# A nanobody against a cupin domain

The nanobody covers an exposed β-strand and the adjoining histidine-rich loop of a cupin type-1 domain-containing protein from leotiomyceta. Its CDR2 and the framework just beyond run alongside the strand, while CDR3 lies across the loop. Every structure and binding effect described here is computed, not measured.

Target sequence: METLPEPILYHLKPTKLIPNSHKPLLHYKNAFVKDGQVDRTKAFDTFCGNEWDVQWVVRYGQHQRSHYHSQSHEVMVVVSGPGRIRWGVADLSDDPQEHTSGTAYEDGGLELGVNVGDLFVIPAGVAHKSYDPSANTASFGCMHTWAL

Starting nanobody: DVQLVESGGGLVQPGGSLRLSCAASGRTSSIIATGWFRQAPGKEREFVVAIGDDGSIADAVSLEGRFTISRDNAKNTVYLQINSLRPEDTAVYYCASMLPSLDRDFPLPRAYSYWGQGTLVTVSS

Co-folded model of the target and the binder:
Amino acid sequence: METLPEPILYHLKPTKLIPNSHKPLLHYKNAFVKDGQVDRTKAFDTFCGNEWDVQWVVRYGQHQRSHYHSQSHEVMVVVSGPGRIRWGVADLSDDPQEHTSGTAYEDGGLELGVNVGDLFVIPAGVAHKSYDPSANTASFGCMHTWAL
Amino acid sequence: DVQLVESGGGLVQPGGSLRLSCAASGRTSSIIATGWFRQAPGKEREFVVAIGDDGSIADAVSLEGRFTISRDNAKNTVYLQINSLRPEDTAVYYCASMLPSLDRDFPLPRAYSYWGQGTLVTVSS
Repeated sequence: METLPEPILYHLKPTKLIPNSHKPLLHYKNAFVKDGQVDRTKAFDTFCGNEWDVQWVVRYGQHQRSHYHSQSHEVMVVVSGPGRIRWGVADLSDDPQEHTSGTAYEDGGLELGVNVGDLFVIPAGVAHKSYDPSANTASFGCMHTWAL
Repeated sequence: DVQLVESGGGLVQPGGSLRLSCAASGRTSSIIATGWFRQAPGKEREFVVAIGDDGSIADAVSLEGRFTISRDNAKNTVYLQINSLRPEDTAVYYCASMLPSLDRDFPLPRAYSYWGQGTLVTVSS
């Protein structure tokens, strides 16, 4: 069984609008990449084999509004890039320009550039938003994760 | 307010197919996602599939990809295509709409604000 490399950990504190989590956001680079492409089936099977009780799958998503999942942990893998993801903060406007390229979002978040093979383990409560340019992702969510 | 009306349910044989419709009316521009749920007798309501306003599709792993969601924005209608029907797919099928929220947990019934009355699908030989 192929194992994931050592992840980069990011700690995101609660904001006024977003709970975030005491658990870190985990970031793996070059996950499940073969010939410049992500093997989505292998990613899914690997997590299922590590006691992830997967409840839902998103085959394709761009997630252009900041949001979180109160009951699900999520694995998100970038299948085509480049893109940017803003973590841990809410949008403060209904106007997409104001909350994406402007400053209408909460302080205290994390912004990362992403590309093919960037894989994130997103604890329940951690906000995320893909924005311009938006990477294409595949995701799956689990109500019950293996203990980390 | 949003009103949702399901249609297309009925009696089918195992291995058959059905297409269910969920027609939305009212303040439909506020809907950020439409989901399908089902409830078999004596069971809890179960998530089937959802489609977001950004085109993303979340589906339940347990249903093995036999359920496909699509949307026709001109008709304010979301469809559920059910293929390779099995007796265990017998249930009342509900569509539901999600309004703007920071918490967007697609499988959770409480994340959805408006619900249709349901349409019955019966699979028997």

Numbering is sequential along each chain and follows no antibody scheme. Binder I57, D59 and V61 pair backbone to backbone with target R59, V57 and Q55, respectively, and binder L102 and R104 do the same with target Y68. Each variant is built on the best design so far and compared with it, and every replacement is in the binder.

## CDR3 on the target loop, CDR2 beside the strand

The first variant is L102→F, at a CDR3 leucine that rests against target I18, Y68 and A90. Predicted binding is essentially unchanged, so the leucine stays. The phenylalanine keeps those contacts and also reaches target L17, which suggests that the patch has room for a ring but gains little from it.

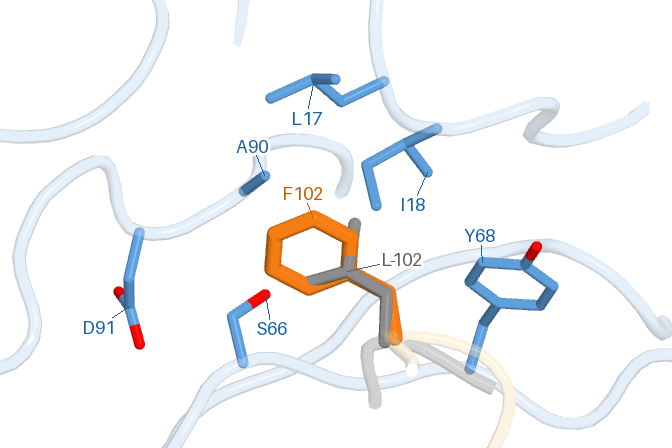
L102→F near target L17, I18, Y68 and A90, with the old side chain gray, the new one orange and target residues blue. Here and below, any dashes link polar atoms that lie close in one sampled model; some don't hold up in repeat predictions, and the text doesn't count them.

S56→A/R110→G trims a CDR2 serine that grazes target V58, Y60 and G61, and a CDR3 arginine that grazes target Q71. The pair is expected to leave affinity about where it is and is not kept. A56 settles against target Y60, while G110 makes no lasting contact. Neither original side chain seems to contribute much here.

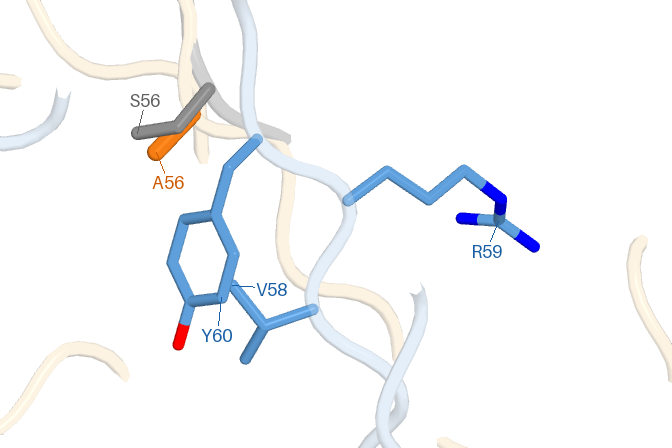
S56→A beside target V58, R59 and Y60, with the old binder laid onto the new pose.

In S56→V/D103→L, the same serine changes along with a CDR3 aspartate that lies against target Y68 and hydrogen-bonds to target S70. Predicted binding hardly moves, and the starting design stands. V56 meets target V58 and G61, and L103 covers target Y68 through S70. The added packing may offset the loss of the aspartate's hydrogen bonds and of contacts from binder D105 and L108 to target Q71.

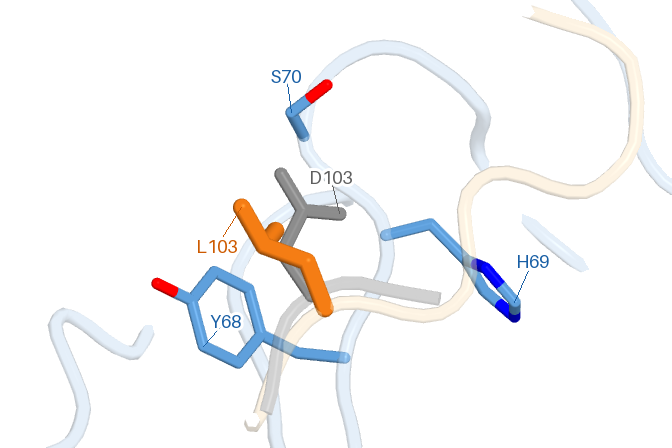
D103→L against target Y68, H69 and S70.

D103→Y alone puts a ring in place of that aspartate on target S70. No appreciable change in affinity is expected, and the aspartate is retained. The tyrosine still touches target Y68 and S70 but forms no hydrogen bond to them, so those bonds appear dispensable when a larger side chain covers the spot.

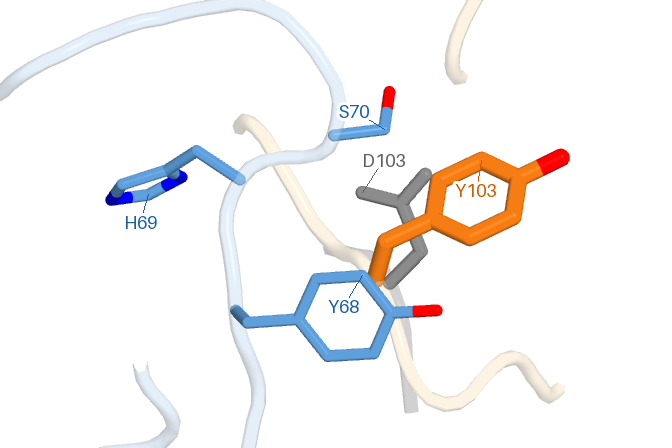
D103→Y beside target Y68, H69 and S70.

D105→N removes the charge from a CDR3 residue that touches target H69 and Q71 and hydrogen-bonds along target S70 to S72. This replacement is predicted to boost binding and is carried forward. The asparagine hydrogen-bonds to target S70 and rests on Q71, a sparser network that does not itself explain the gain. A neutral amide may simply cost less to withdraw from water than a carboxylate.

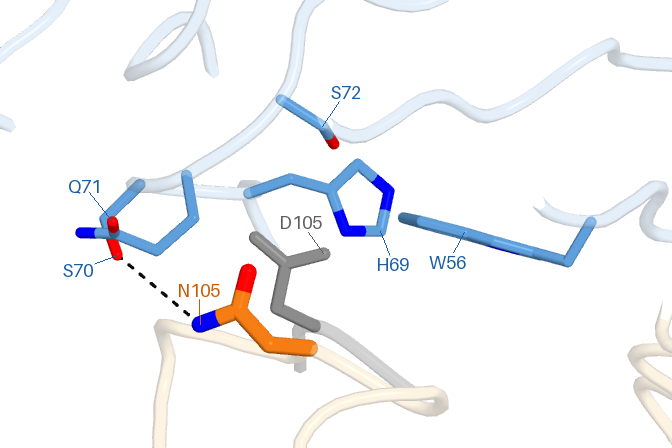
D105→N among target W56, H69, S70, Q71 and S72.

D103→E/R104→K preserves both charges. The aspartate sits on target Y68 and S70, and the arginine lies against target H67, close to the like charge of target R65. Together the replacements are expected to reduce affinity, and they are dropped. E103 lacks the bond to the backbone of target S70, while K104 reproduces the arginine's contacts. Earlier variants give up that bond without penalty, so the cause is unclear.

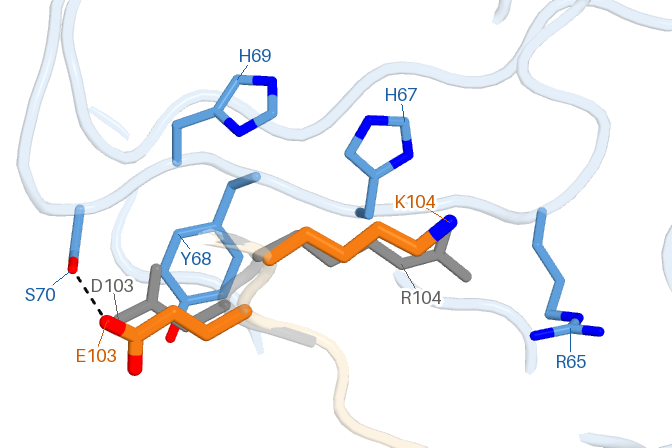
D103→E/R104→K along target R65, H67, Y68, H69 and S70.

Beside the strand, S56→T/A58→G alters a serine in light contact with target V58, Y60 and Q64, and an alanine that brushes target W56 through V58. Binding is predicted to diminish, so neither is kept. T56 leans on target Y60, and G58 brushes the same residues as before. Glycine could loosen the paired strand, although its effect cannot be separated from the threonine's.

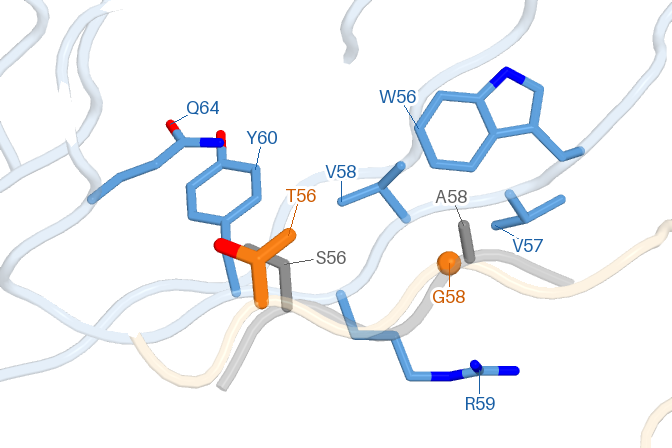
S56→T/A58→G alongside target W56 through Y60 and Q64.

L108→N makes a polar residue of the CDR3 leucine lying on target Q71 and M143. The variant is expected to reduce affinity and is set aside. Asparagine finds no stable partner, and the likely cost is the lost nonpolar contact, particularly with the methionine.

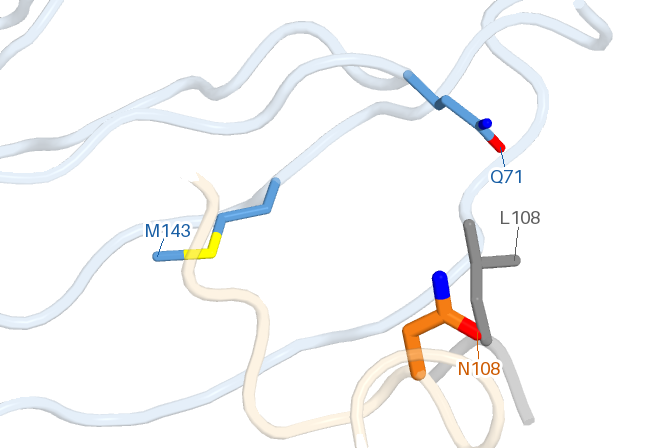
L108→N near target Q71 and M143.

G55→R/D103→F combines a change at a CDR2 glycine that has no regular target contact with another at the aspartate on target Y68 and S70. It is predicted to diminish binding sharply and is discarded. R55 only skims target R59 and G61, F103 touches target Y68 but loses S70, and binder L102 leaves target A90. Since tyrosine at 103 is tolerated in the starting design, suspicion falls on losing the flexible glycine or adding positive charge near target R59, but neither is tested alone.

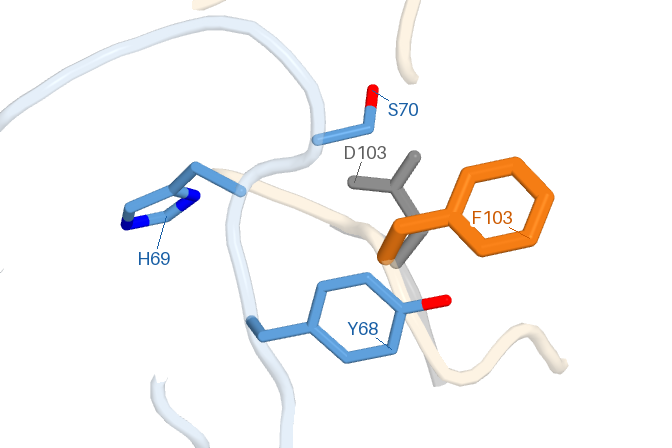
D103→F beside target Y68, H69 and S70.

## Around target R65 and R59

D53→Q neutralizes the CDR2 aspartate that forms a salt bridge with target R65. The expected effect is reduced affinity, and D53 stays. Glutamine makes no persistent contact with the target, which points to the salt bridge as a useful part of the interface.

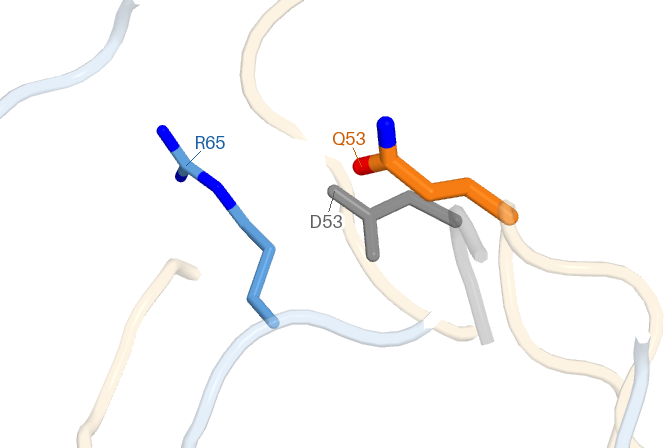
D53→Q and target R65.

D53→Q/L102→V repeats that replacement opposite target R65 and shortens the leucine that now spans target L17, I18, Y68 and A90. This variant is also predicted to diminish binding and is not adopted. The salt bridge is gone, and V102 holds only target Y68. Because D53→Q is unfavorable alone, the valine's own cost remains uncertain.

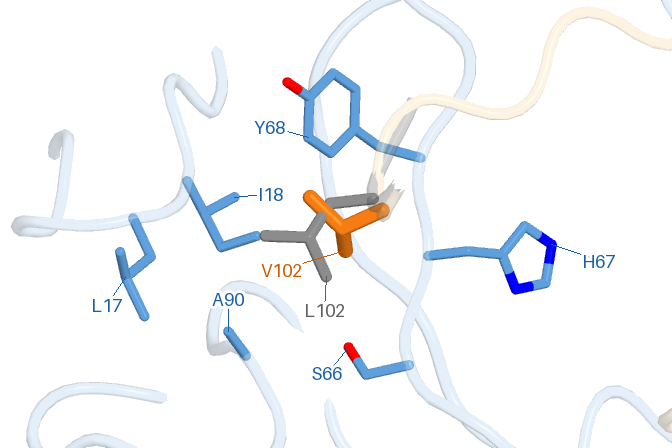
L102→V near target L17, I18, Y68 and A90.

D59→K/F106→Y reverses the charge of a binder aspartate salt-bridged to target R59 and adds a hydroxyl to a CDR3 phenylalanine with no settled target contact. The pair is expected to enhance affinity, and both join the best design so far. K59 keeps the backbone pairing with target V57 but loses the bridge, and Y106 has no regular partner in this model. Elsewhere, binder I32, D54 and S56 come to rest on target R65, H63 and Y60, respectively. Closer seating of those loops may explain the gain, though neither replacement can claim it alone.

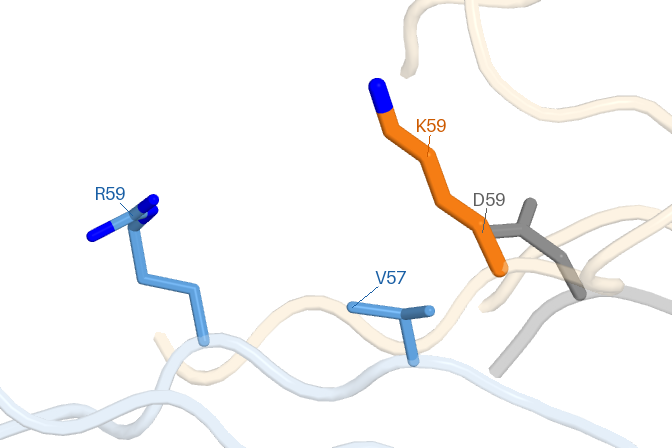
D59→K beside target V57 and R59.

I57→D places a carboxylate on the CDR2 residue whose backbone pairs with target R59. Diminished binding is predicted, so isoleucine remains. The backbone pairing survives, but no salt bridge forms. Binder D54 and S56 lose their hydrogen bonds to target Q64 and G61, and binder R104 slips off target R65. The isoleucine may help hold CDR2 in shape.

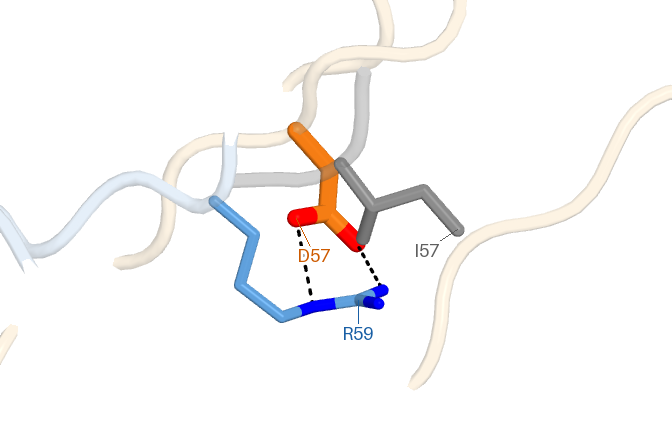
I57→D next to target R59.

## Target H67, H69 and the neighboring tryptophans

In G52→V/S101→T/R104→L, the glycine and serine have no consistent target contact, while the arginine lies on target R65 and H67 and hydrogen-bonds to the R65 backbone. The combination is predicted to boost binding, and all three are carried forward. L104 retains the contact with target H67 and the main-chain bonds to target Y68 and H69, while V52 and T101 remain off the target. Removing a positive charge beside target R65 plausibly helps, but the other replacements could contribute by shaping their loops.

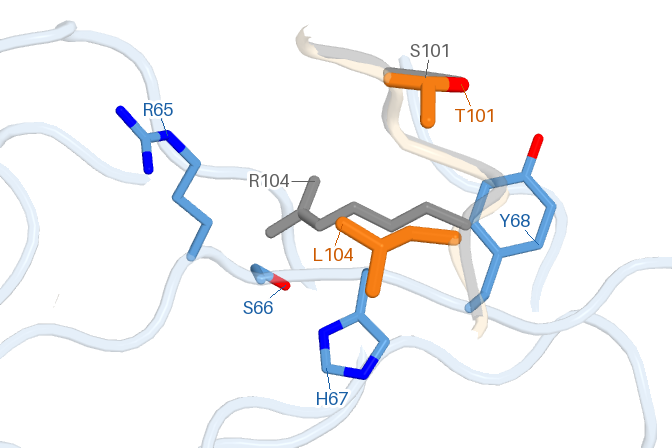
S101→T/R104→L along target R65, S66, H67 and Y68.

I57→T/N105→D changes the isoleucine paired with target R59 and restores aspartate where the asparagine now touches target H69 and W146. Reduced affinity is expected, and the variant is dropped. T57 keeps the backbone pairing, D105 turns back to target S70 and Q71, and binder E64 loses a salt bridge to target R40. The result agrees with the earlier preferences for I57 and N105, without showing how the cost divides.

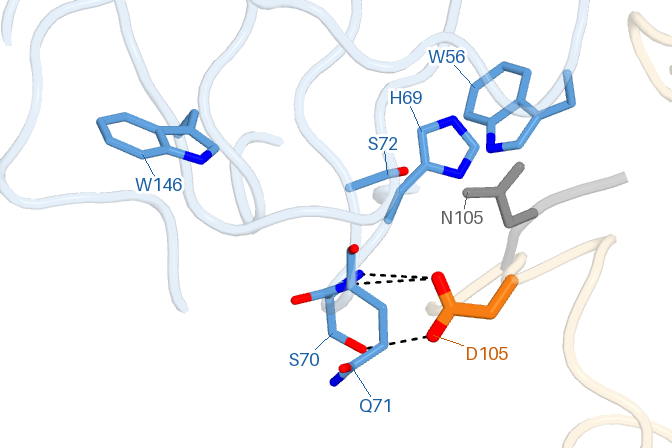
N105→D among target W56, H69, S70, Q71 and W146.

## The paired strand and the rim of the site

K59→I/A111→S replaces a lysine that holds target V57 only through its backbone and a CDR3 alanine with no sustained target contact. This variant is expected to enhance affinity and becomes the best design so far. I59 makes the same backbone bond, S111 stays off the target, and binder N105 gains contact with target W56. A β-branched residue suits a strand, and losing positive charge near target R59 might help. The earlier variant bringing in that lysine is also favorable, however, so charge alone is a poor explanation, and the serine may contribute.

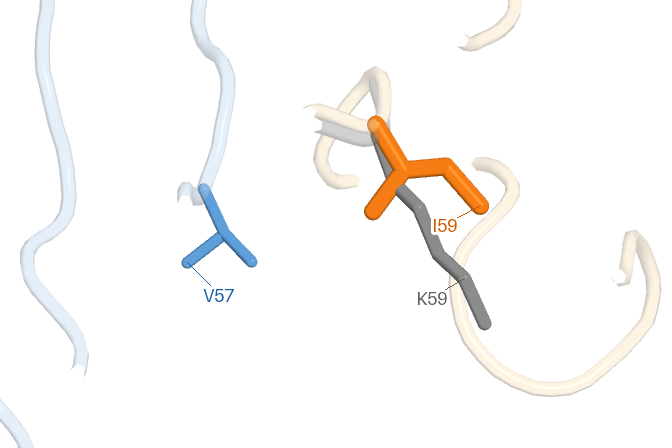
K59→I opposite target V57.

I32→R/D53→N/L102→Y involves all three CDRs: the isoleucine rests on target R65, the aspartate forms the salt bridge to it, and the leucine lies on target Y68. The set is predicted to diminish binding and is not kept. R32 still touches target R65 and Y102 adds target A90, but N53 disengages, and binder D54 and Y106 lose hydrogen bonds to target Q64. The likeliest problem is that target R65 loses its counter-charge and acquires a positive neighbor, consistent with D53→Q.

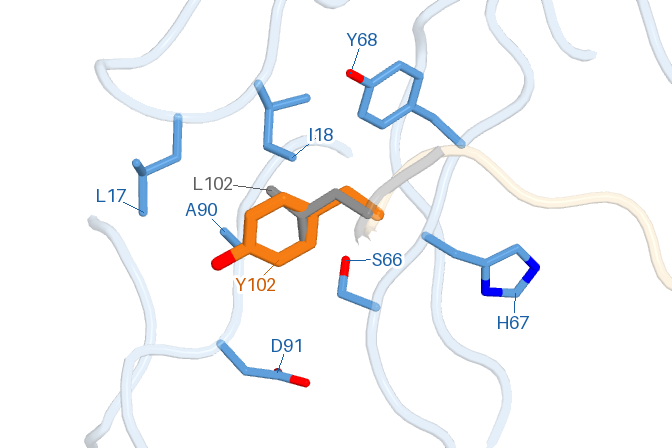
L102→Y near target L17, I18, Y68 and A90.

R110→D reverses the charge of the CDR3 arginine that just reaches target Q71. Predicted affinity is about the same, and the arginine stays. The aspartate makes no lasting contact, so this position appears peripheral, as the earlier glycine variant also suggests.

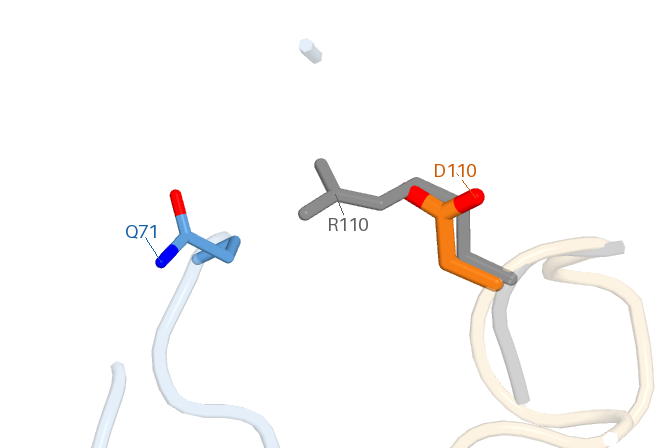
R110→D near target Q71.

## The interface as a whole

The best design overall carries G52→V/D59→I/S101→T/R104→L/D105→N/F106→Y/A111→S. Together these replacements are expected to enhance affinity greatly over the start, and the interface is modelled with confidence.

Final nanobody: DVQLVESGGGLVQPGGSLRLSCAASGRTSSIIATGWFRQAPGKEREFVVAIVDDGSIAIAVSLEGRFTISRDNAKNTVYLQINSLRPEDTAVYYCASMLPTLDLNYPLPRSYSYWGQGTLVTVSS

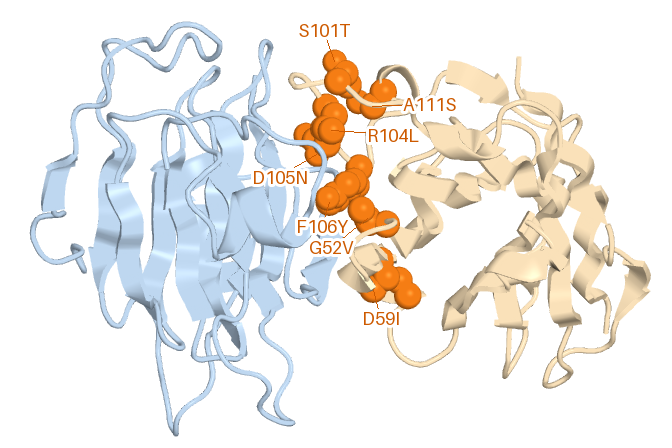
The final complex, with the target pale blue, the binder pale orange and side chains that differ from the start as orange spheres.

The predictions favor a binder anchored by backbone pairing, with positions 57, 59 and 61 along the target strand and 102 and 104 on target Y68. Nonpolar, β-branched residues occupy those strand positions in the best design, with binder V61 lying on target W56 and M143. Position 59 needs no acid, and in the final model binder E64 supplies the salt bridge to target R59. Target R65 is best served by aspartate at binder 53, with I32 alongside.

In CDR3, the clearest preferences are a neutral asparagine at 105, which joins binder P107 against target W56 and W146, and a nonpolar leucine at 108. Leucine suffices at 102, while 103 and 110 tolerate quite different side chains. Binder L104 on target H67 and binder Y106, which ends up hydrogen-bonded to target Q64, are favored only as members of combined replacements.

The predictions argue against neutralizing binder D53, putting an acid at 57 or 105, or making 108 polar. Less certainly, since each comes with another replacement, they also discourage arginine at 32 or 55 and glycine at 58.